Scientist: The site on this bacterial ABM domain-containing protein mixes acidic, basic and hydrophobic side chains across helices and strands. How does a nanobody cover such a surface, when burying a charge without a partner is costly?

The target sequence is: MVGGLKVILVKAGHEQEFERLFGELRETMREREPGCLLYALLRSQTNSRSYIVQEQYRDQASLDAHETSEHGKIYFPKIRAVLESITVEYFDVVIS

The starting nanobody is: EVQLVESGGGLVQAGGSLRLSCVASGIDISNYALAWYRQPPGNERDWVATIRGGRIDYADSVKGRFTVSRDNAKNTLYLQMNSLEPEDTATYYCWDAQRFIWGQGTLVTVSS

Folding the sequences together gives this model.
């Protein structure tokens, strides 16, 4: 089981566009990524441009499928275009 | 720090060929999904090809004309572009799908 964390700062004025794009991606992932167990967008309570994406995948193969997905080829560049910054890290799930 | 640097773009006549390079640092390209995208003037970035491990996938518009390869010793991804058409005119970008990192891009202009 693989855990992931994206830490995101959205470009000023692009918060609604980011949330719209993320919602479309997430809806598509529900249909096409059965190996994705968690994909949640959290907005900071103190900085409206700051977000976290919490991720969980069944295994490494499920994460690999996410990274090379047909829907990712469309949505990932569009999402990146509205971000000021992003950091991404993946983790072994030790206790869940 | 992960960095991707593209090179090899330029002006070429229709029917010609170019080879683009993407030199990576901070990652071992054999372990990650890397991709080529292109951005035609005034348009969004379009997916061209992806390599992960031994698998390579191509967009339908470039199949049979473009070939992806890599040199693990040089940590470099290549895009061999043959039978170029004016519609292939774009800035070409290398992309790390895990870390959401673009290179700076290299411009390809195909004249008729």
């Amino acid at each position: 089981m693989v855990g992931g964390l994206k830490v995101i700062l959205v470009k000023a004025g692009h918060e609604q566009e980011f949330e719209r794009l993320f919602g479309e991606l997430r809806e598509t992932m529900r249909e096409r990524e059965p190996g994705c167990l968690l994909y949640a967008l959290l907005r900071s309570q103190t900085n409206s441009r700051s977000y976290i994406v919490q991720e969980q995948y069944r295994d490494q193969a499920s994460l690999d499928a996410h990274e090379t997905s047909e829907h990712g080829k469309i949505y990932f560049p569009k999402i990146r275009a509205v971000l000021e910054s992003i950091t991404v890290e993946y983790f072994d799930v030790v206790i869940s | 720090e992960v960095q991707l640097v593209e090179s090899g773009g330029g002006l070429v006549q229709a029917g010609g060929s170019l080879r683009l390079s993407c030199v990576a640092s901070g990652i071992d390209i054999s372990n990650y999904a890397l991709a080529w995208y292109r951005q035609p003037p005034g348009n969004e970035r379009d997916w061209v090809a992806t390599i992960r491990g031994g698998r390579i996938d191509y967009a339908d518009s470039v199949k049979g004309r473009f070939t992806v390869s890599r040199d693990n010793a040089k940590n470099t991804l290549y895009l061999q572009m043959n039978s170029l058409e004016p519609e292939d005119t774009a800035t070409y970008y290398c992309w790390d799908a895990q870390r959401f990192i673009w290179g700076q891009g290299t411009l390809v202009t195909v004249s008729s």

Colleague: We can compare variants, each built on the current lead, meaning the best design so far. All structures and effects on binding here are computed predictions, plausible but not measured. Numbering is sequential along each chain and follows no antibody scheme.

At the start, the binder's Arg52 in CDR2 and Ala97 and Gln98 in CDR3 meet the acidic patch around target Asp64 and Glu67. Binder Trp95 and Phe100 lie against target Phe76 and Arg80, while framework residues cover target Lys73 and Pro77.

Scientist: What does Phe100Gln do in the binder's CDR3?

Colleague: It scores far below the starting design, which stays the current lead. Phe100 rests against target Lys6, Phe76, Arg80 and Ile86, and its backbone hydrogen-bonds to Arg80. The variant has no reliable bound model, perhaps because a polar amide replaces that ring poorly.

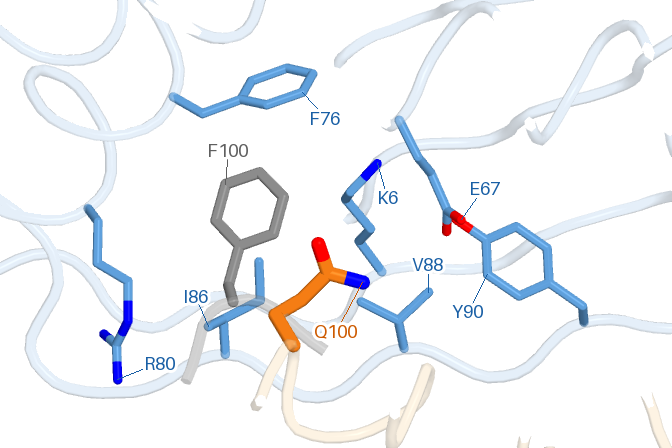
Phe100Gln is shown with the old side chain gray, the new one orange, and target residues including Lys6, Phe76, Arg80 and Ile86 blue. Here and below, any dashes link polar atoms that lie close in one sampled model; the discussion ignores those that don't recur across predictions.

Scientist: And Gln98Arg, in the same loop?

Colleague: That is expected to enhance affinity, and the variant becomes the current lead. Glutamine hydrogen-bonds to target Glu67 and touches Tyr90. Arginine still touches both and forms salt bridges with target Asp64 and Glu67, so charge complementarity is the likely gain. Elsewhere, binder Phe100 trades target Lys6 for Ile79 and Leu83, and binder Tyr37 loses its hydrogen bond to the backbone of target Lys73.

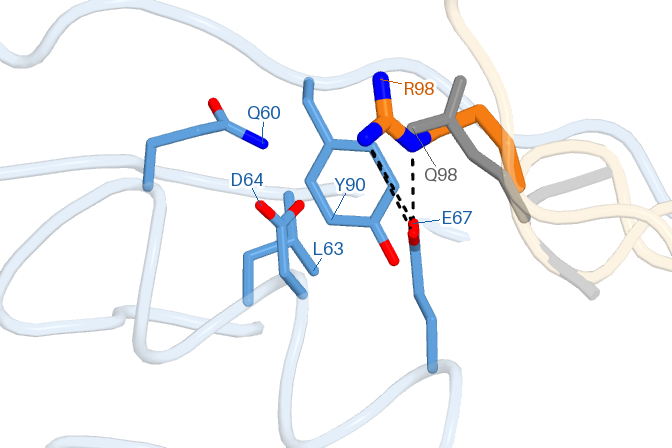
Gln98Arg is shown with target Asp64, Glu67 and Tyr90.

Scientist: With Arg98 carried forward, what about Arg52Tyr plus Phe100Ile?

Colleague: The pair is predicted to be strongly deleterious. Tyr52 replaces salt bridges to target Asp64 and Glu67 with a hydrogen bond to Asp64, and touches Thr68. Ile100 keeps the backbone hydrogen bond and sits against target Lys6 and Ile86, but gives up packing with Phe76, Ile79, Arg80 and Leu83. Either edit could be responsible.

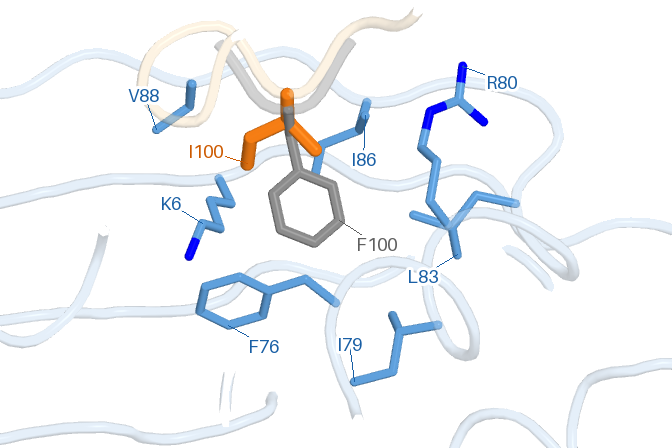
Phe100Ile appears among target Lys6, Phe76, Arg80 and Ile86.

Scientist: Suppose Phe100Ile comes with Arg52Lys.

Colleague: This also scores far below the current lead. Lys52 keeps the salt bridge to target Asp64 but not to Glu67, and Ile100 again misses target Phe76, Ile79 and Leu83. The shared isoleucine is a suspect, though neither variant isolates it.

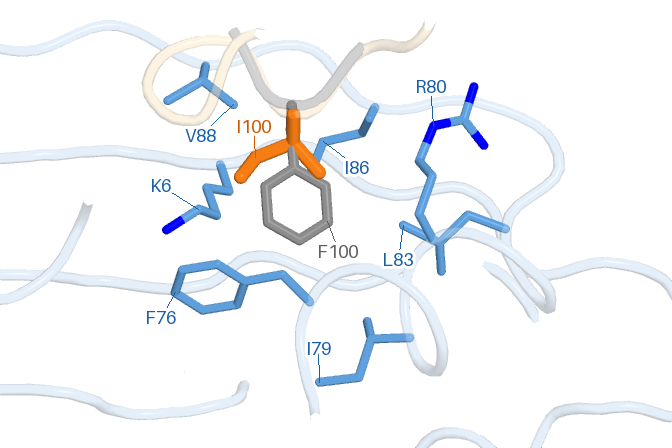
Phe100Ile is drawn beside target Phe76, Ile79, Arg80 and Leu83.

Scientist: How does Arg98Phe fare?

Colleague: It is expected to reduce affinity sharply. The complex is too uncertain to read contacts from, but a neutral ring cannot reproduce arginine's salt bridges to target Asp64 and Glu67.

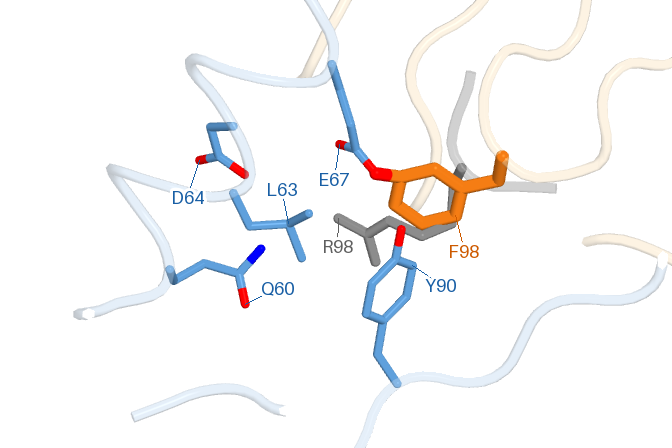
Arg98Phe appears with target Asp64, Glu67 and Tyr90.

Scientist: And Arg98Val?

Colleague: Valine scores far below arginine. It touches target Glu67 but loses the salt bridges and the Tyr90 contact, and binder Ala97 also comes away from Glu67. Binder Tyr37 and Phe100 return to their starting contacts. Position 98 seems to reward both reach and positive charge.

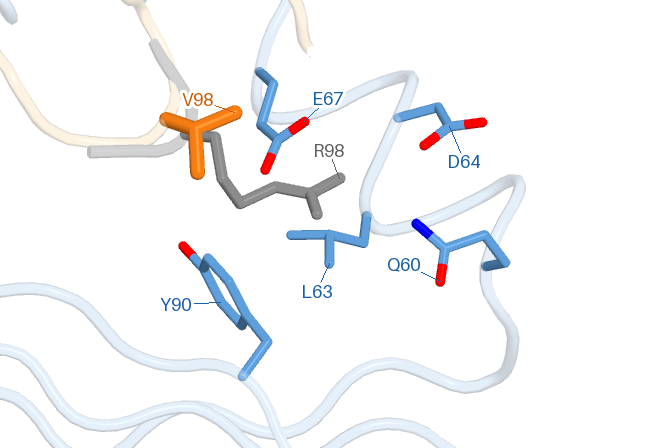
Arg98Val is shown near target Asp64, Glu67 and Tyr90.

Scientist: What happens with Ala33Ser in CDR1?

Colleague: It is predicted to be neutral, so the current lead keeps alanine. Either side chain only grazes target Thr68, and the added hydroxyl finds no evident partner.

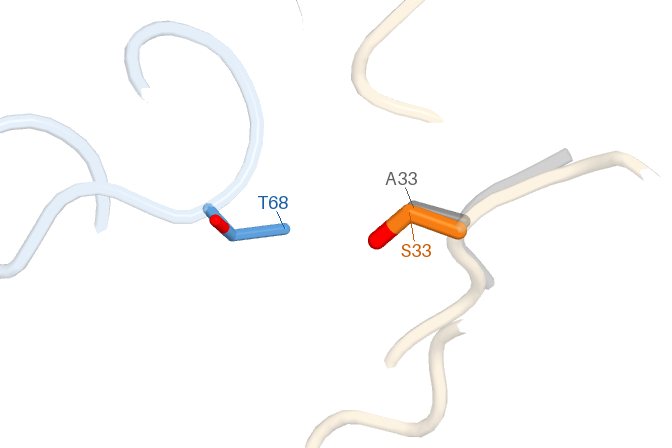
Ala33Ser is drawn with target Thr68.

Scientist: What about Phe100Asn?

Colleague: A large reduction in affinity is expected, and no dependable binding arrangement emerges. A short amide presumably cannot cover the surface that phenylalanine meets on target Phe76, Ile79, Leu83 and Ile86.

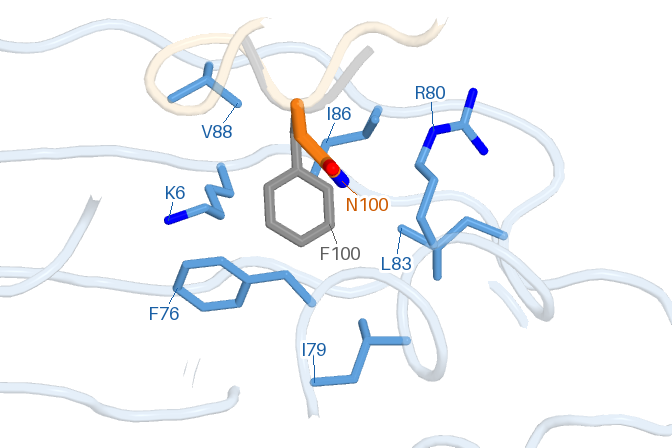
Phe100Asn is laid onto the earlier design's pose beside target Phe76, Ile79, Leu83 and Ile86.

Scientist: How does Thr50Val in CDR2 compare?

Colleague: It scores below the current lead. Threonine brushes target Thr68 and Lys73, whereas valine, with a methyl in place of the hydroxyl, brushes only Thr68. Such faint contacts do not explain the drop.

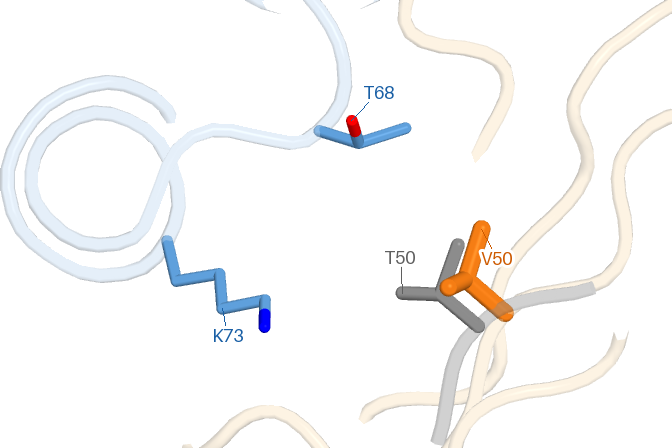
Thr50Val appears with target Thr68 and Lys73.

Scientist: And Asn31Asp in CDR1 together with Phe100Arg?

Colleague: That combination is predicted to be highly deleterious. Position 31 has no lasting target contact either way. Arg100 still touches target Phe76 and Ile86 and adds a hydrogen bond to His66, but it loses Ile79 and Leu83 and brings a positive charge near Lys6. Repulsion may contribute, although the two edits are not separated.

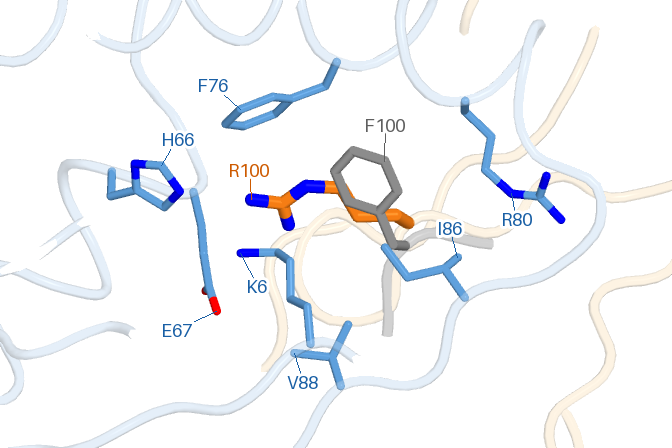
Phe100Arg is shown among target Lys6, His66, Phe76 and Ile86.

Scientist: What do Arg98Leu and Phe100Glu do together?

Colleague: They score far below the current lead, and the binder cannot be placed with confidence. Removing both the charge that pairs with the target's acids and the ring that covers its hydrophobic patch is a plausible cause.

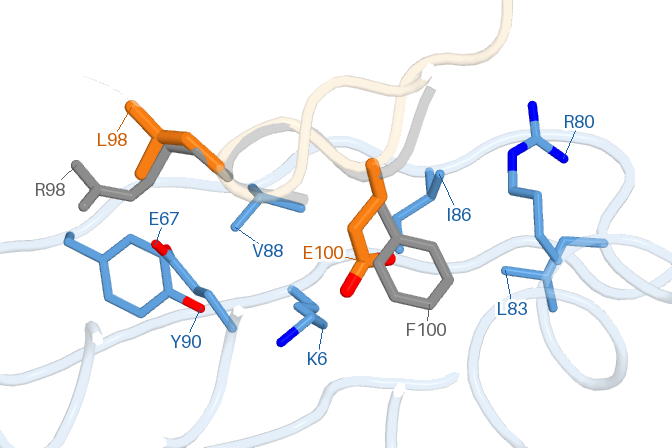
Arg98Leu and Phe100Glu are overlaid on the earlier design's pose with target Lys6, Glu67, Ile86 and Tyr90.

Scientist: What is the prediction for Arg52Gln?

Colleague: It scores about level with the current lead and is not carried forward. Glutamine lies against target Asp64 and Thr68 without arginine's salt bridges to Asp64 and Glu67. Those bridges appear dispensable, possibly because binder Arg98 already engages the same acids.

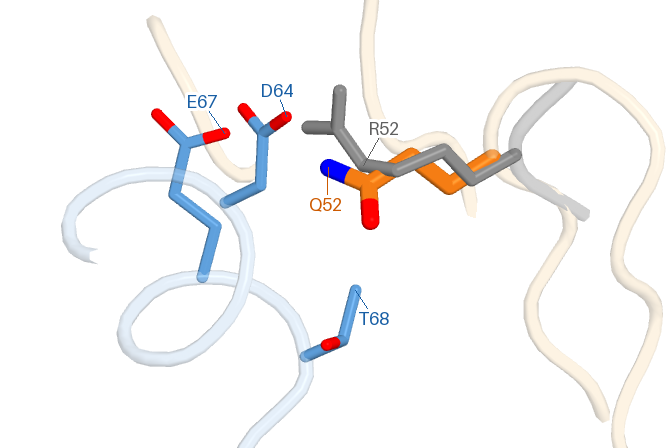
Arg52Gln is drawn with target Asp64, Glu67 and Thr68.

Scientist: How about Tyr32Asp in CDR1 with Arg98Gln?

Colleague: They are expected to reduce affinity greatly. Neither residue at position 32 contacts the target steadily, and Gln98 retains only target Tyr90. This fits the earlier preference for arginine, but Asp32 may add a cost of its own.

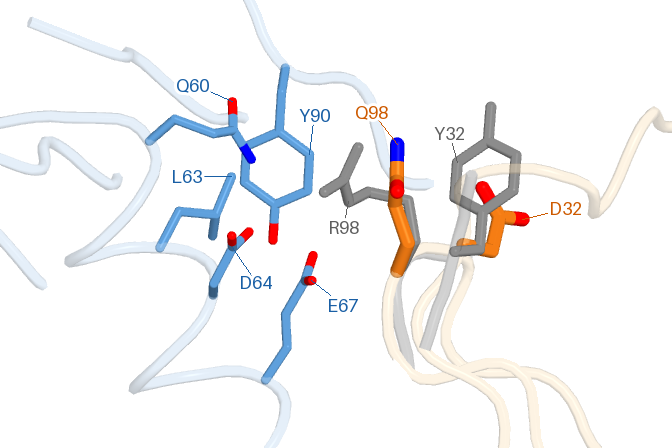
Arg98Gln and Tyr32Asp appear with target Asp64, Glu67 and Tyr90.

Scientist: And Arg98Tyr with Phe100Gln?

Colleague: This variant scores far below the current lead. There is no trustworthy complex to inspect. Phe100Gln already fares badly alone in the starting design, and tyrosine lacks the charge to pair with target Asp64 and Glu67, so both may contribute.

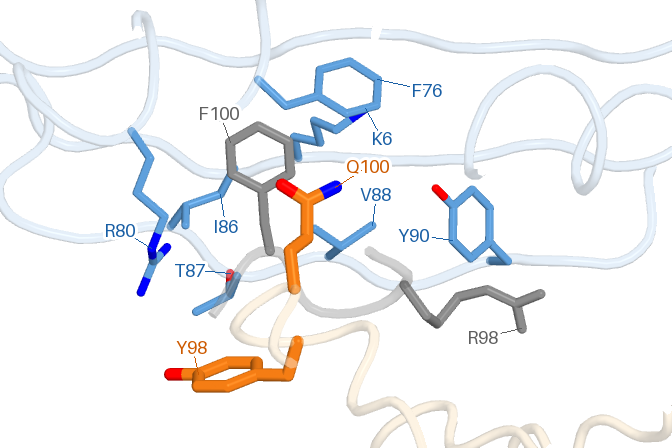
Arg98Tyr and Phe100Gln are shown with target Phe76, Arg80, Ile86 and Tyr90.

Scientist: What follows from Ala33Glu plus Arg99Val, in CDR1 and CDR3?

Colleague: The predicted effect is strongly deleterious. Binder Ala33 and Arg99 only skim target Thr68 and Val88, respectively, and the variant's placement is uncertain, so contacts offer little explanation. An extra acid near the acidic patch or an altered CDR3 shape might matter.

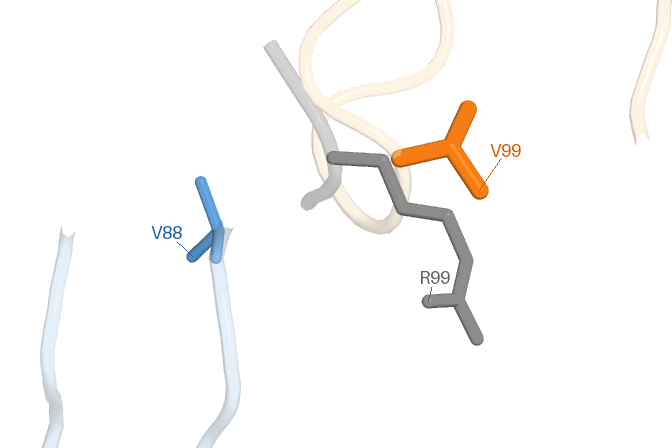
Arg99Val is superimposed on the earlier design's pose near target Val88.

Scientist: What about Ala97Lys in CDR3?

Colleague: It scores far below the current lead. Alanine touches target Glu67, which makes lysine look attractive, yet no convincing bound arrangement results. Perhaps the long, charged chain cannot be accommodated here, even with an acid nearby.

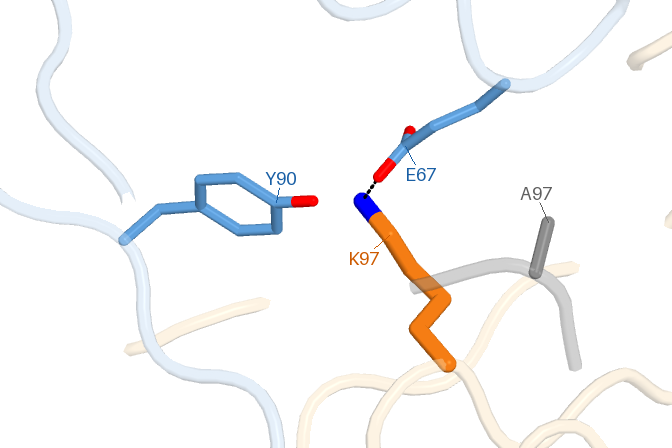
Ala97Lys is drawn beside target Glu67 and Tyr90.

Scientist: And Asn31Gly in CDR1 with Gly54Ser in CDR2?

Colleague: Together they are predicted to be neutral, and neither is kept. Both positions lack persistent target contacts before and after, which fits that result.

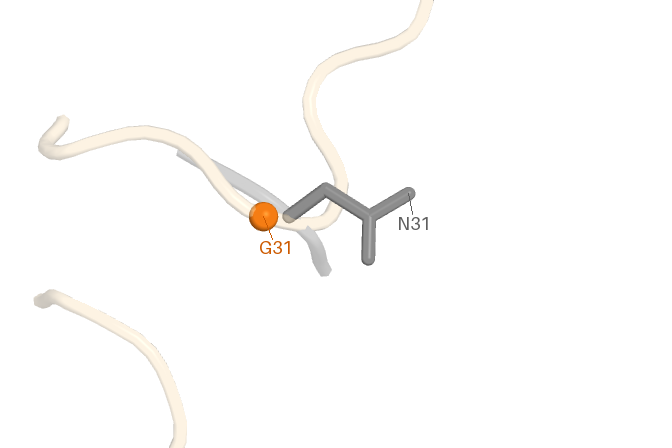
Asn31Gly is shown with no target residue close enough to draw.

Scientist: How does Phe100Glu do alone?

Colleague: It is expected to reduce affinity, though less severely than the amides at this position. Glutamate touches target Ile86 and Val88 but loses Phe76, Ile79, Leu83 and Arg80, including the backbone hydrogen bond. Binder Trp95 also loses target Arg80. A new salt bridge to target Lys6 may partly compensate, as may new contacts from binder Arg45 and Trp102 to target Pro77 and Arg80, respectively.

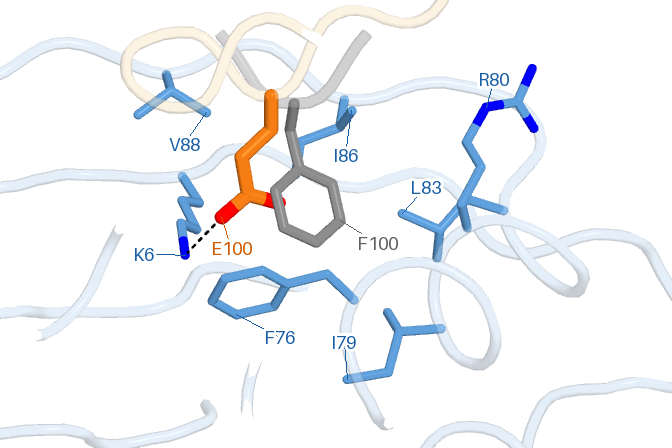
Phe100Glu appears among target Lys6, Phe76, Ile86 and Val88.

Scientist: What about Ala33Ser combined with Ala97Ile?

Colleague: The pair is predicted to be beneficial and becomes the current lead. Ser33 has no stable target contact, while Ile97 rests against target Glu67, as alanine does. Binder Tyr37 regains its hydrogen bond to the backbone of target Lys73, and binder Phe100 trades target Ile79 and Leu83 for Lys6. Since Ala33Ser alone is neutral, isoleucine probably supplies the gain, perhaps by filling space more snugly, though the edits could cooperate.

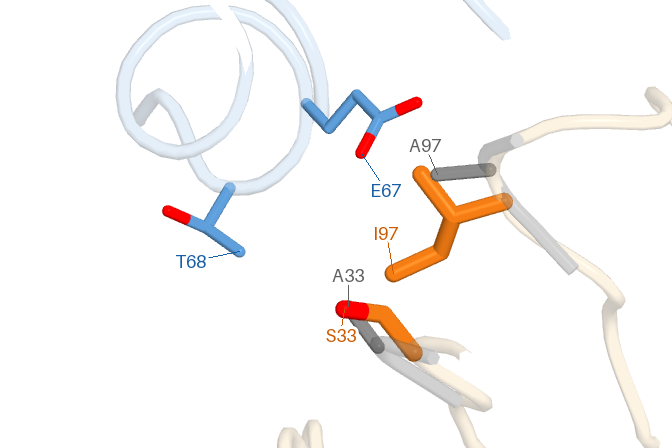
Ala97Ile and Ala33Ser are shown with target Glu67 and Thr68.

Scientist: Which design is best overall?

Colleague: That one, carrying Ala33Ser, Ala97Ile and Gln98Arg. It scores far above the start, and its interface is predicted with confidence.

Its sequence is: EVQLVESGGGLVQAGGSLRLSCVASGIDISNYSLAWYRQPPGNERDWVATIRGGRIDYADSVKGRFTVSRDNAKNTLYLQMNSLEPEDTATYYCWDIRRFIWGQGTLVTVSS

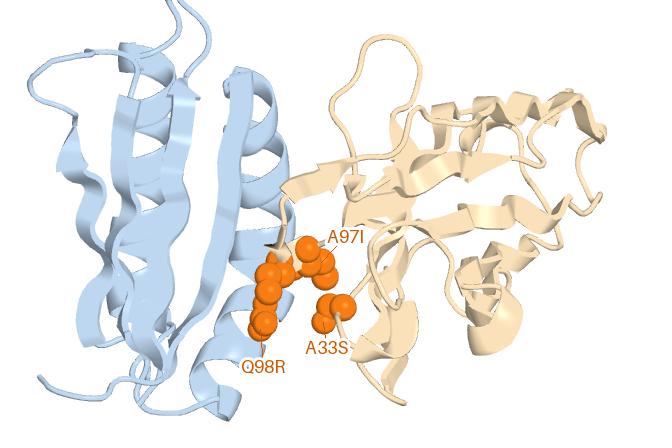
The whole final complex shows the target in pale blue and the binder in pale orange, with the side chains from Ala33Ser, Ala97Ile and Gln98Arg as orange spheres.

Scientist: So what does this target want from a binder?

Colleague: The predictions favor a CDR3 with a long, positive arginine at 98 for the acidic patch around target Glu67, and an aromatic phenylalanine at 100 against target Phe76, Arg80 and Ile86. At 97 they favor nonpolar isoleucine, at least alongside Ser33. Binder Tyr37, Trp47, Trp95 and Trp102 supply the surrounding contacts, and binder Glu44 pairs with target Lys78, but no variant tests these.

Binder position 52 tolerates glutamine despite losing its salt bridges, while position 50 does better with threonine than valine. The predictions argue against uncharged residues at 98, lysine at 97, and polar or charged replacements at 100, even one that gains a salt bridge.